The target was a DUF739 family protein from Catenibacterium sp.

Target sequence: MNEEISFDYSSLRGKIIEQFGTIKNFSEKWGHSYNTVSRKLNNKVSFSLQDIKETSKLLNIEPDEVPKYFFNLKVYKNKL

Starting binder sequence: MSEELLEEFDEFLLELLIEIVRHLVRSLWRKKRAENGEGDLDEDDKERIVEILRKAADFDAEEYEEEFERIYRAVVEEERRR

Folding the sequences together gives this model.
């Protein structure tokens, strides 16, 4: 029974594209390399609370919307 | 006014933490009810929330311990009184 915590960032990616056009443009505005941001969006490196605060302000995400973008858990269960 | 700016930073972070904890408490409580039909969150559930926060948000439980405890108790009490 392996339970790995990972998040579905599809909504966050969509919000980024809507407002910045590309992940690269967003990373430049946020002040981080594209590689760093890409790794966070791929569950290789976590978003810190500071990261979430900064990105939420850039994207106009209200605190009550944060779970929708950052804590949308992937629940993975194989049938059979 | 400068103090207001500092409070805004602290207030936003506090508000963010409150919303995350509320979301996680609701998720775990719903799961526990589905499994047992009833039951309160326990210390293992609380530690599970800390684990999720540490992994998902790089949350430093020692740095924010007092704030987390206050928030957790308030959220759990709120959900219990529903």
């Amino acid at each position: 029974m392996n339970e790995e915590i990972s998040f579905d960032y599809s909504s966050l990616r969509g919000k980024i594209i809507e407002q910045f056009g590309t992940i690269k443009n967003f990373s430049e505005k946020w002040g981080h390399s594209y590689n760093t941001v890409s790794r966070k969006l791929n569950n290789k490196v976590s978003f810190s609370l500071q990261d979430i605060k900064e990105t939420s302000k850039l994207l106009n995400i209200e605190p009550d919307e944060v779970p929708k973008y950052f804590f949308n858990l992937k629940v993975y269960k194989n049938k059979l | 006014m400068s103090e207001e700016l500092l409070e805004e930073f602290d207030e936003f972070l506090l508000e963010l933490l409150i919303e995350i904890v509320r979301h996680l408490v609701r998720s775990l409580w719903r799961k526990k009810r589905a499994e047992n039909g009833e039951g309160d969150l326990d210390e293992d559930d609380k530690e599970r929330i800390v684990e999720i926060l540490r992994k998902a948000a790089d949350f430093d439980a020692e740095e924010y311990e007092e704030e987390f405890e206050r928030i957790y108790r308030a959220v759990v009490e709120e959900e219990r009184r529903r």

All structures and binding effects described here were predicted by computation, and none was measured experimentally.

## Mutant 1

The binder mutant F12→D + I20→Y came out behind in the prediction, relative to the parent sequence (the best design so far). Both positions lay in the binder's first helix, where F12 had rested against target K53 and P63, and I20 against target F71. The mutant could not be placed reliably. Replacing a nonpolar ring with a charge, or crowding position 20, may have been responsible.

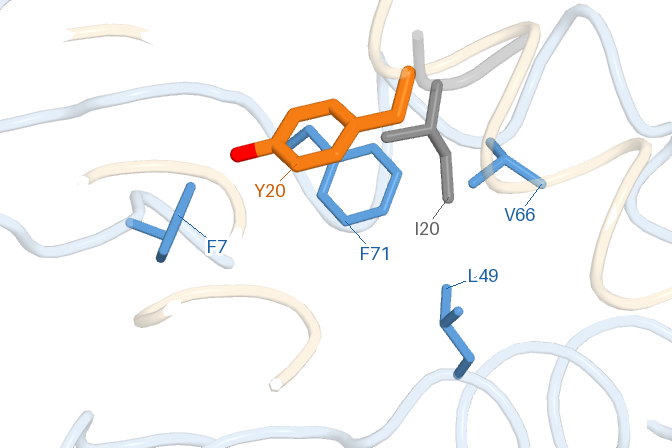
I20→Y with target F7, L49, V66 and F71; in the close-ups, old side chains are gray, new ones orange and target residues blue. Only one of the repeated predictions is pictured each time, with dashes for its possible hydrogen bonds; the text follows the consensus of the predictions, so the two can differ.

## Mutant 2

F12→L + E19→D + A57→T also came out behind, with no dependable binding mode. In the parent, E19 met target P63 and D64, while A57, in the second helix, formed backbone hydrogen bonds with target F47 and L49. Threonine's branched side chain might have hindered that close approach, although the two shortened side chains could also have contributed.

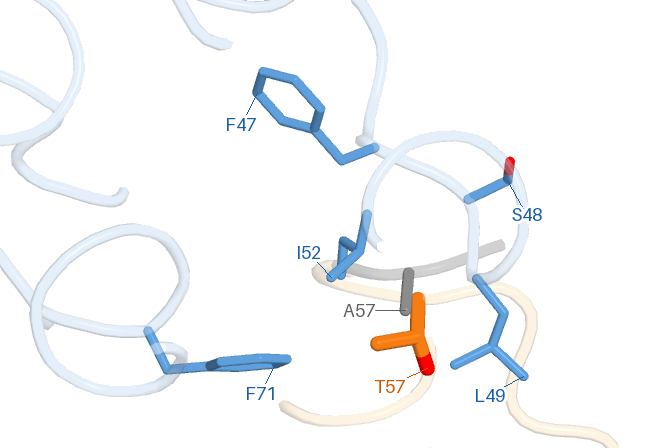
A57→T beside target F47, S48, L49, I52 and F71.

## Mutant 3

The prediction put L16→H + E19→T + I20→G + K55→T far behind. L16 had contacted target I52 and V66, and K55 target I5. The new pose was uncertain, but making position 16 polar while deleting side chain 20 plausibly stripped away much of the hydrophobic face.

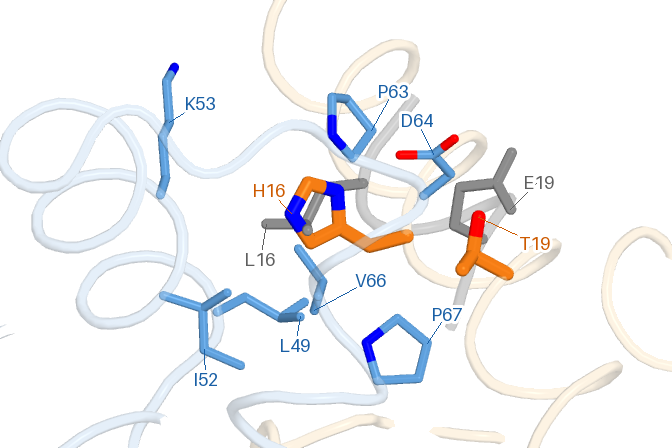
L16→H and E19→T with target L49, I52, K53, P63, D64, V66 and P67.

## Mutant 4

With F12→I + E15→K + E19→D + A56→V, the binder fell behind the parent sequence and lacked a well-defined placement. Positions 12, 15 and 19 had all bordered target P63, and A56 had sat against target F7 and F71. Valine may have been too bulky there, but its effect could not be separated from the others.

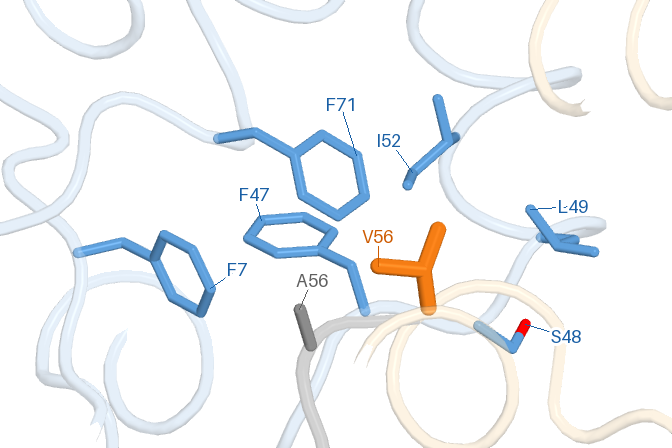
A56→V, superposed on the earlier pose, with target F7, F47, S48, L49, I52 and F71.

## Mutant 5

E15→K + I20→E came out behind as well, and no trustworthy complex emerged. Lysine could in principle lie along target P63 as glutamate had. The likelier cause was a carboxylate replacing isoleucine next to target F71, since burying an unpaired charge is costly.

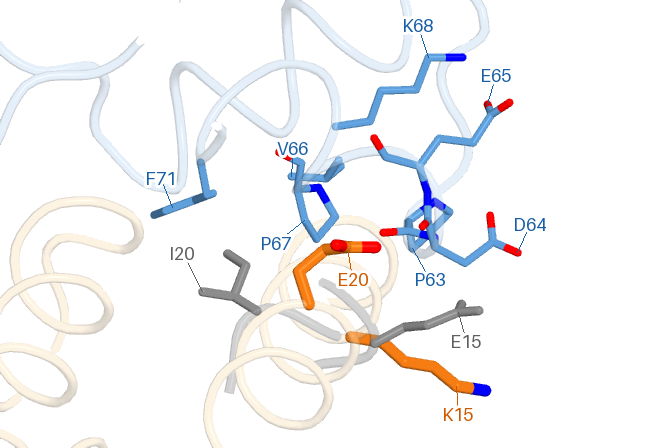
I20→E and E15→K, superposed on the earlier pose, near target P63, D64, V66, P67 and F71.

## Mutant 6

E15→Q + E19→Q came out level in the prediction, and the parent sequence was retained. Q15 still touched target P63, while Q19 kept target P63 and D64 and also reached P67. Glutamine preserves glutamate's length, which suggested that the negative charges were dispensable here.

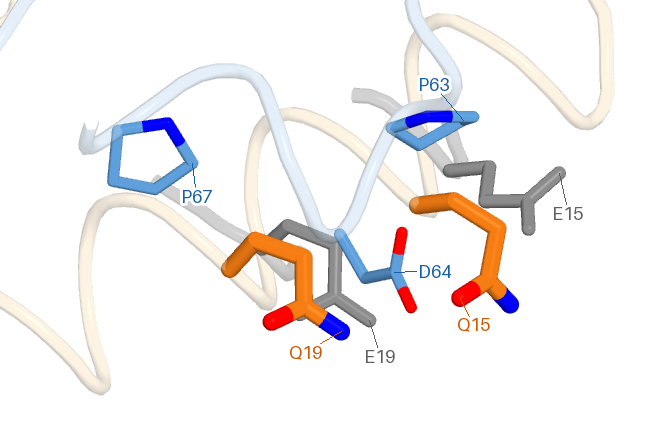
E19→Q and E15→Q with target P63, D64 and P67.

## Mutant 7

F12→Y + E19→M + K55→E finished about even and was not adopted. Y12 and M19 kept their predecessors' partners, while E55 exchanged packing on target I5 for a hydrogen bond to target S46. The binder shifted, gaining contacts with target L73 and Y76, but its L16 left target I52 and its A56 left target F7. Gains and losses apparently balanced.

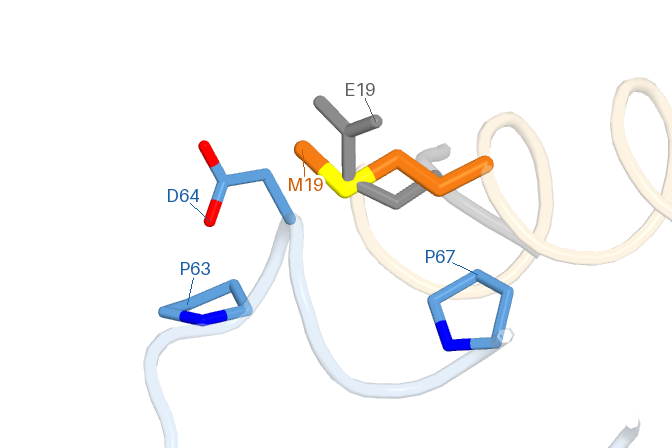
E19→M beside target P63, D64 and P67.

## Mutant 8

F12→L + L16→S + K55→E came out far behind, without a credible pose. Because E55 had been tolerated in mutant 7, suspicion fell on the first helix. Small, polar serine could hardly replace leucine against target I52 and V66, and the ring facing target K53 and P63 was gone too.

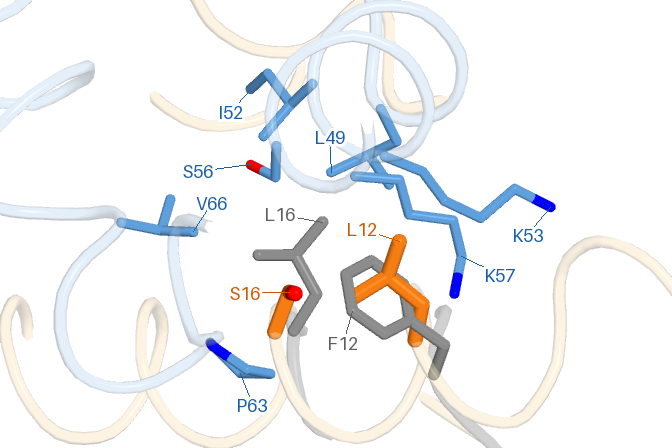
L16→S and F12→L, superposed on the earlier pose, with target L49, I52, K53, S56, K57, P63 and V66.

## Mutant 9

F12→Y + E15→R + D58→Q came out ahead in the prediction and became the parent sequence. Y12 kept target K53 and P63, added K57, and hydrogen-bonded to the backbone of target I61. R15 stayed on target P63. In the loop after the second helix, D58 had only touched target S48, whereas the longer Q58 also lay against target F47 and hydrogen-bonded to S46, including its backbone. Since Y12 had brought no net gain in mutant 7, Q58 was a plausible contributor, though it was not tested alone.

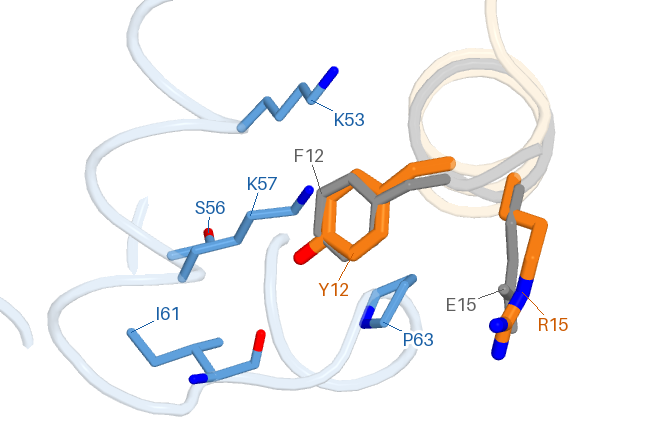
F12→Y and E15→R with target K53, S56, K57, I61 and P63.

## Mutant 10

Y12→I + R48→Y + A56→M + F59→M landed far behind the new parent. I12 retained only target K53, Y48 traded a hydrogen bond to target Y76 for packing on Y76 and I5, and M56 kept target F71 but lost F7. M59 made no consistent contact, though phenylalanine had only grazed target L49. Binder Q58 also lost its bond to the target S46 backbone, perhaps because methionine at 56 pushed the chains apart.

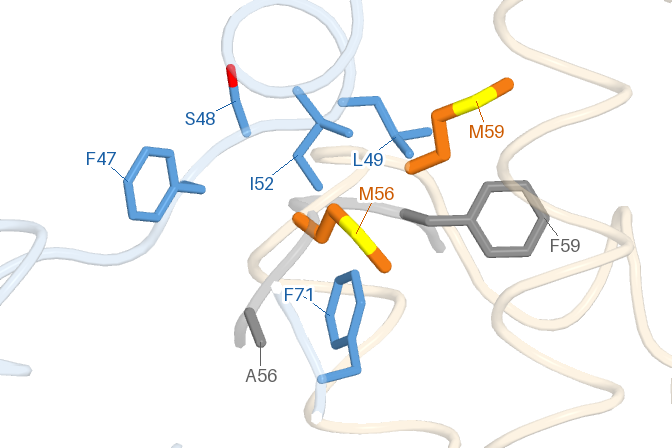
A56→M and F59→M with target F47, S48, L49, I52 and F71, the old binder superposed on the new pose.

## Mutant 11

The prediction placed L16→I + A56→G far ahead, and both mutations were carried forward. I16 kept leucine's partners, target I52, K53, P63 and V66. G56 only brushed target F7, F47, I52 and F71, where alanine had pressed on F7 and F71. Binder Q58 lost a hydrogen bond to target S46, but E19 reached target P67, I20 reached target V66, and R48 formed a salt bridge with target E3. Removing the methyl group, or reshaping side chain 16, may have let the helices settle more snugly.

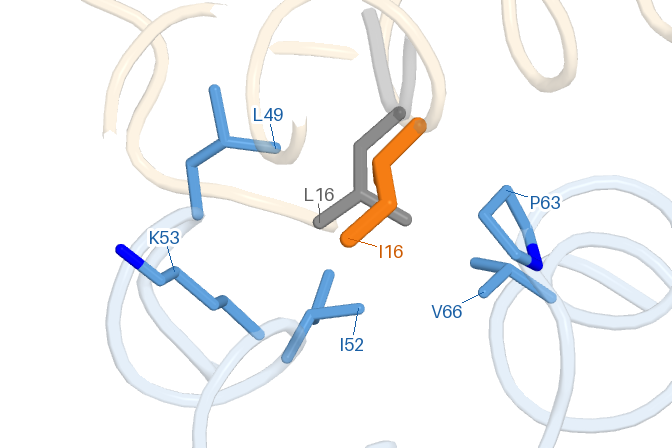
L16→I among target L49, I52, K53, P63 and V66.

## Mutant 12

I20→W + R48→Y came out far behind. W20 kept target F71 but swapped V66 for F7, and Y48 gave up the salt bridge with target E3 to lie against I5, Y76 and K77. Binder H23 lost its hydrogen bond to the target F71 backbone, and binder I52 lost F71 too. The large rings seemed to disturb the surrounding fit.

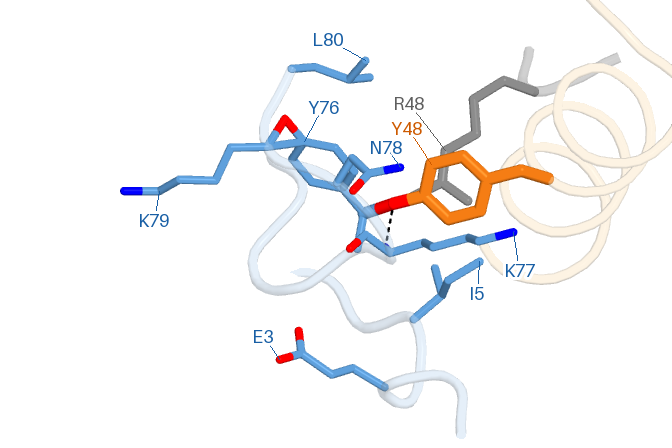
R48→Y with target E3, I5 and the stretch from Y76 to L80.

## Mutant 13

L53→M + G56→E + A57→V trailed the parent sequence in the prediction. M53 lost leucine's faint contact with target F71, E56 leaned on target F7, and V57 preserved alanine's interactions with target L49 and F71. Despite some gains elsewhere, binder I20 left target V66 and binder I52 left target F7 and F71. Added bulk at 56 and 57 probably loosened the neighbouring packing.

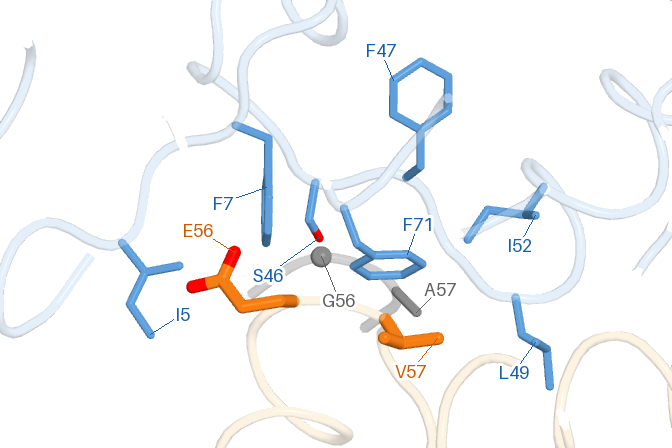
A57→V and G56→E with target I5, F7, S46, F47, L49, I52 and F71.

## Mutant 14

L13→S + I52→G came out roughly level, leaving the parent unchanged. Binder L13 had packed against target L49 and K53, and binder I52 against target F7, F71, L73 and L80. Their replacements made only glancing contact, and the salt bridge to target E3 disappeared, although binder Q58 regained a hydrogen bond to target S46. The contacts did not explain why so much loss was tolerated.

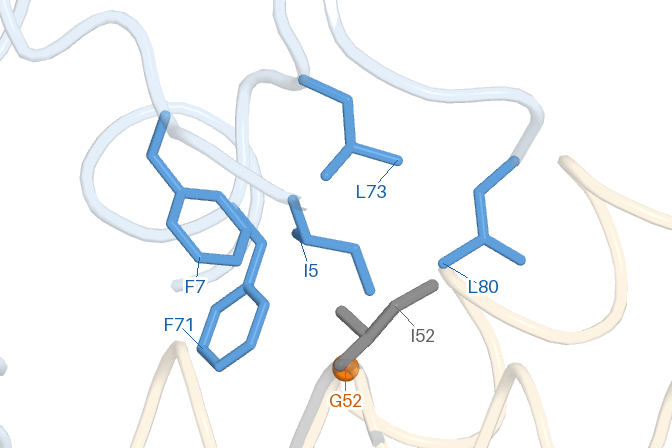
I52→G beside target I5, F7, F71, L73 and L80.

## Mutant 15

The prediction barely distinguished H23→N + K31→R from the parent sequence, which was kept. N23 still touched target P67 but lacked histidine's hydrogen bond to the target F71 backbone, and R31 did not maintain lysine's contact with target L80. Neither lost interaction appeared essential.

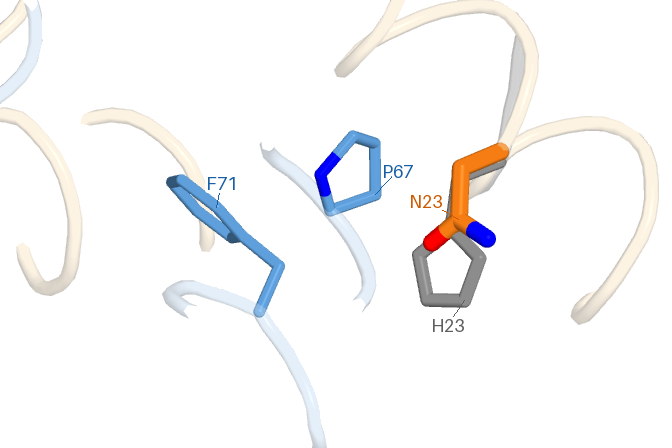
H23→N with target P67 and F71.

## Mutant 16

F9→L + Y12→F + L13→Q + E51→R came out ahead and replaced the parent sequence. F12 gave up the hydrogen bond to target I61 but added S56 to its packing on target K53, K57 and P63, suggesting that the ring mattered more than the hydroxyl. Q13 kept leucine's contacts with target L49 and K53 while hydrogen-bonding to Q50, a good match for a site with both nonpolar and polar groups. L9 only skimmed target L49, and R51 made light contact with target E3 and I5, where glutamate had packed on I5. No single mutation could be credited.

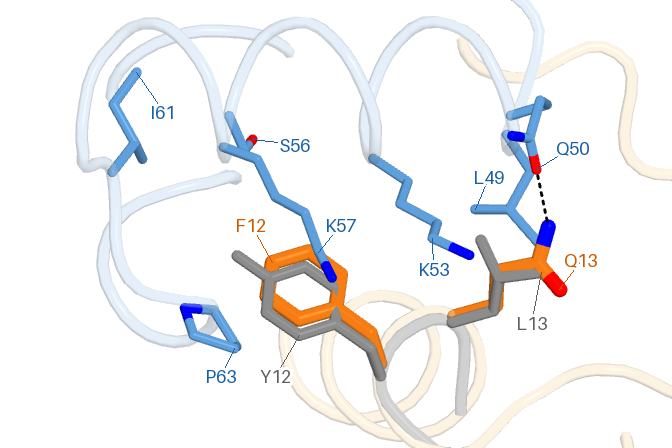
Y12→F and L13→Q with target L49, Q50, K53, S56, K57, I61 and P63.

## Mutant 17

R48→H + A57→G came out behind in the prediction. The shorter, largely neutral H48 lost the salt bridge with target E3 and scarcely reached Y76. G57 kept the backbone hydrogen bond with target L49 but no longer packed on L49 or F71, so alanine's methyl group may have filled useful space.

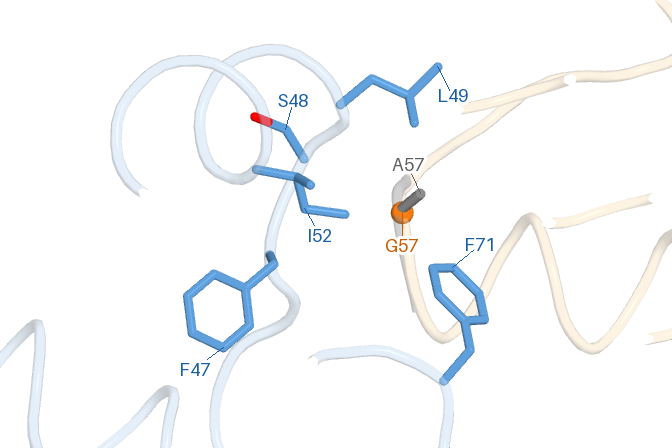
A57→G beside target F47, S48, L49, I52 and F71.

## What the predictions favored

Mutant 16 was the best design overall, far ahead of the start and with a confidently modelled interface. It differed by F9→L + L13→Q + E15→R + L16→I + E51→R + A56→G + D58→Q, with position 12 restored to phenylalanine.

Final binder sequence: MSEELLEELDEFQLRILIEIVRHLVRSLWRKKRAENGEGDLDEDDKERIVRILRKGAQFDAEEYEEEFERIYRAVVEEERRR

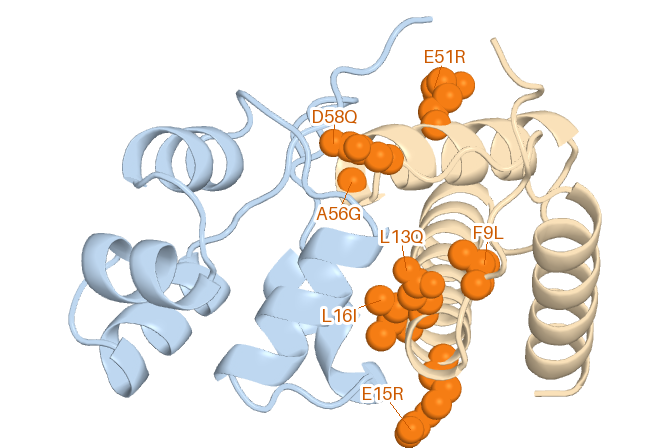
The final complex, with the target pale blue, the binder pale orange and side chains that differ from the start as orange spheres.

Because mutations were always combined, each positional preference remained an inference. In the binder's first helix, the predictions favored an aromatic ring at 12 against target K53 and P63, and medium-sized aliphatic residues at 16 and 20 against target L49, I52, V66 and F71. Glutamine suited position 13 beside target Q50, while 15 and 19 accepted long side chains of differing charge along target P63.

In the second helix and following loop, they favored glycine at 56, alanine at 57 with its backbone bonded to target L49, and glutamine at 58 reaching target S46 and F47. Arginine at 48, facing target E3, fared better than tyrosine or histidine, although its salt bridge was lost without penalty in one mutant. Positions 23, 31 and 52 appeared permissive.

The features to avoid, according to the predictions, were a nonaromatic residue at 12, a polar one at 16, glycine, glutamate or a large ring at 20, a shortened side chain at 19, and anything larger than alanine at 56 or 57.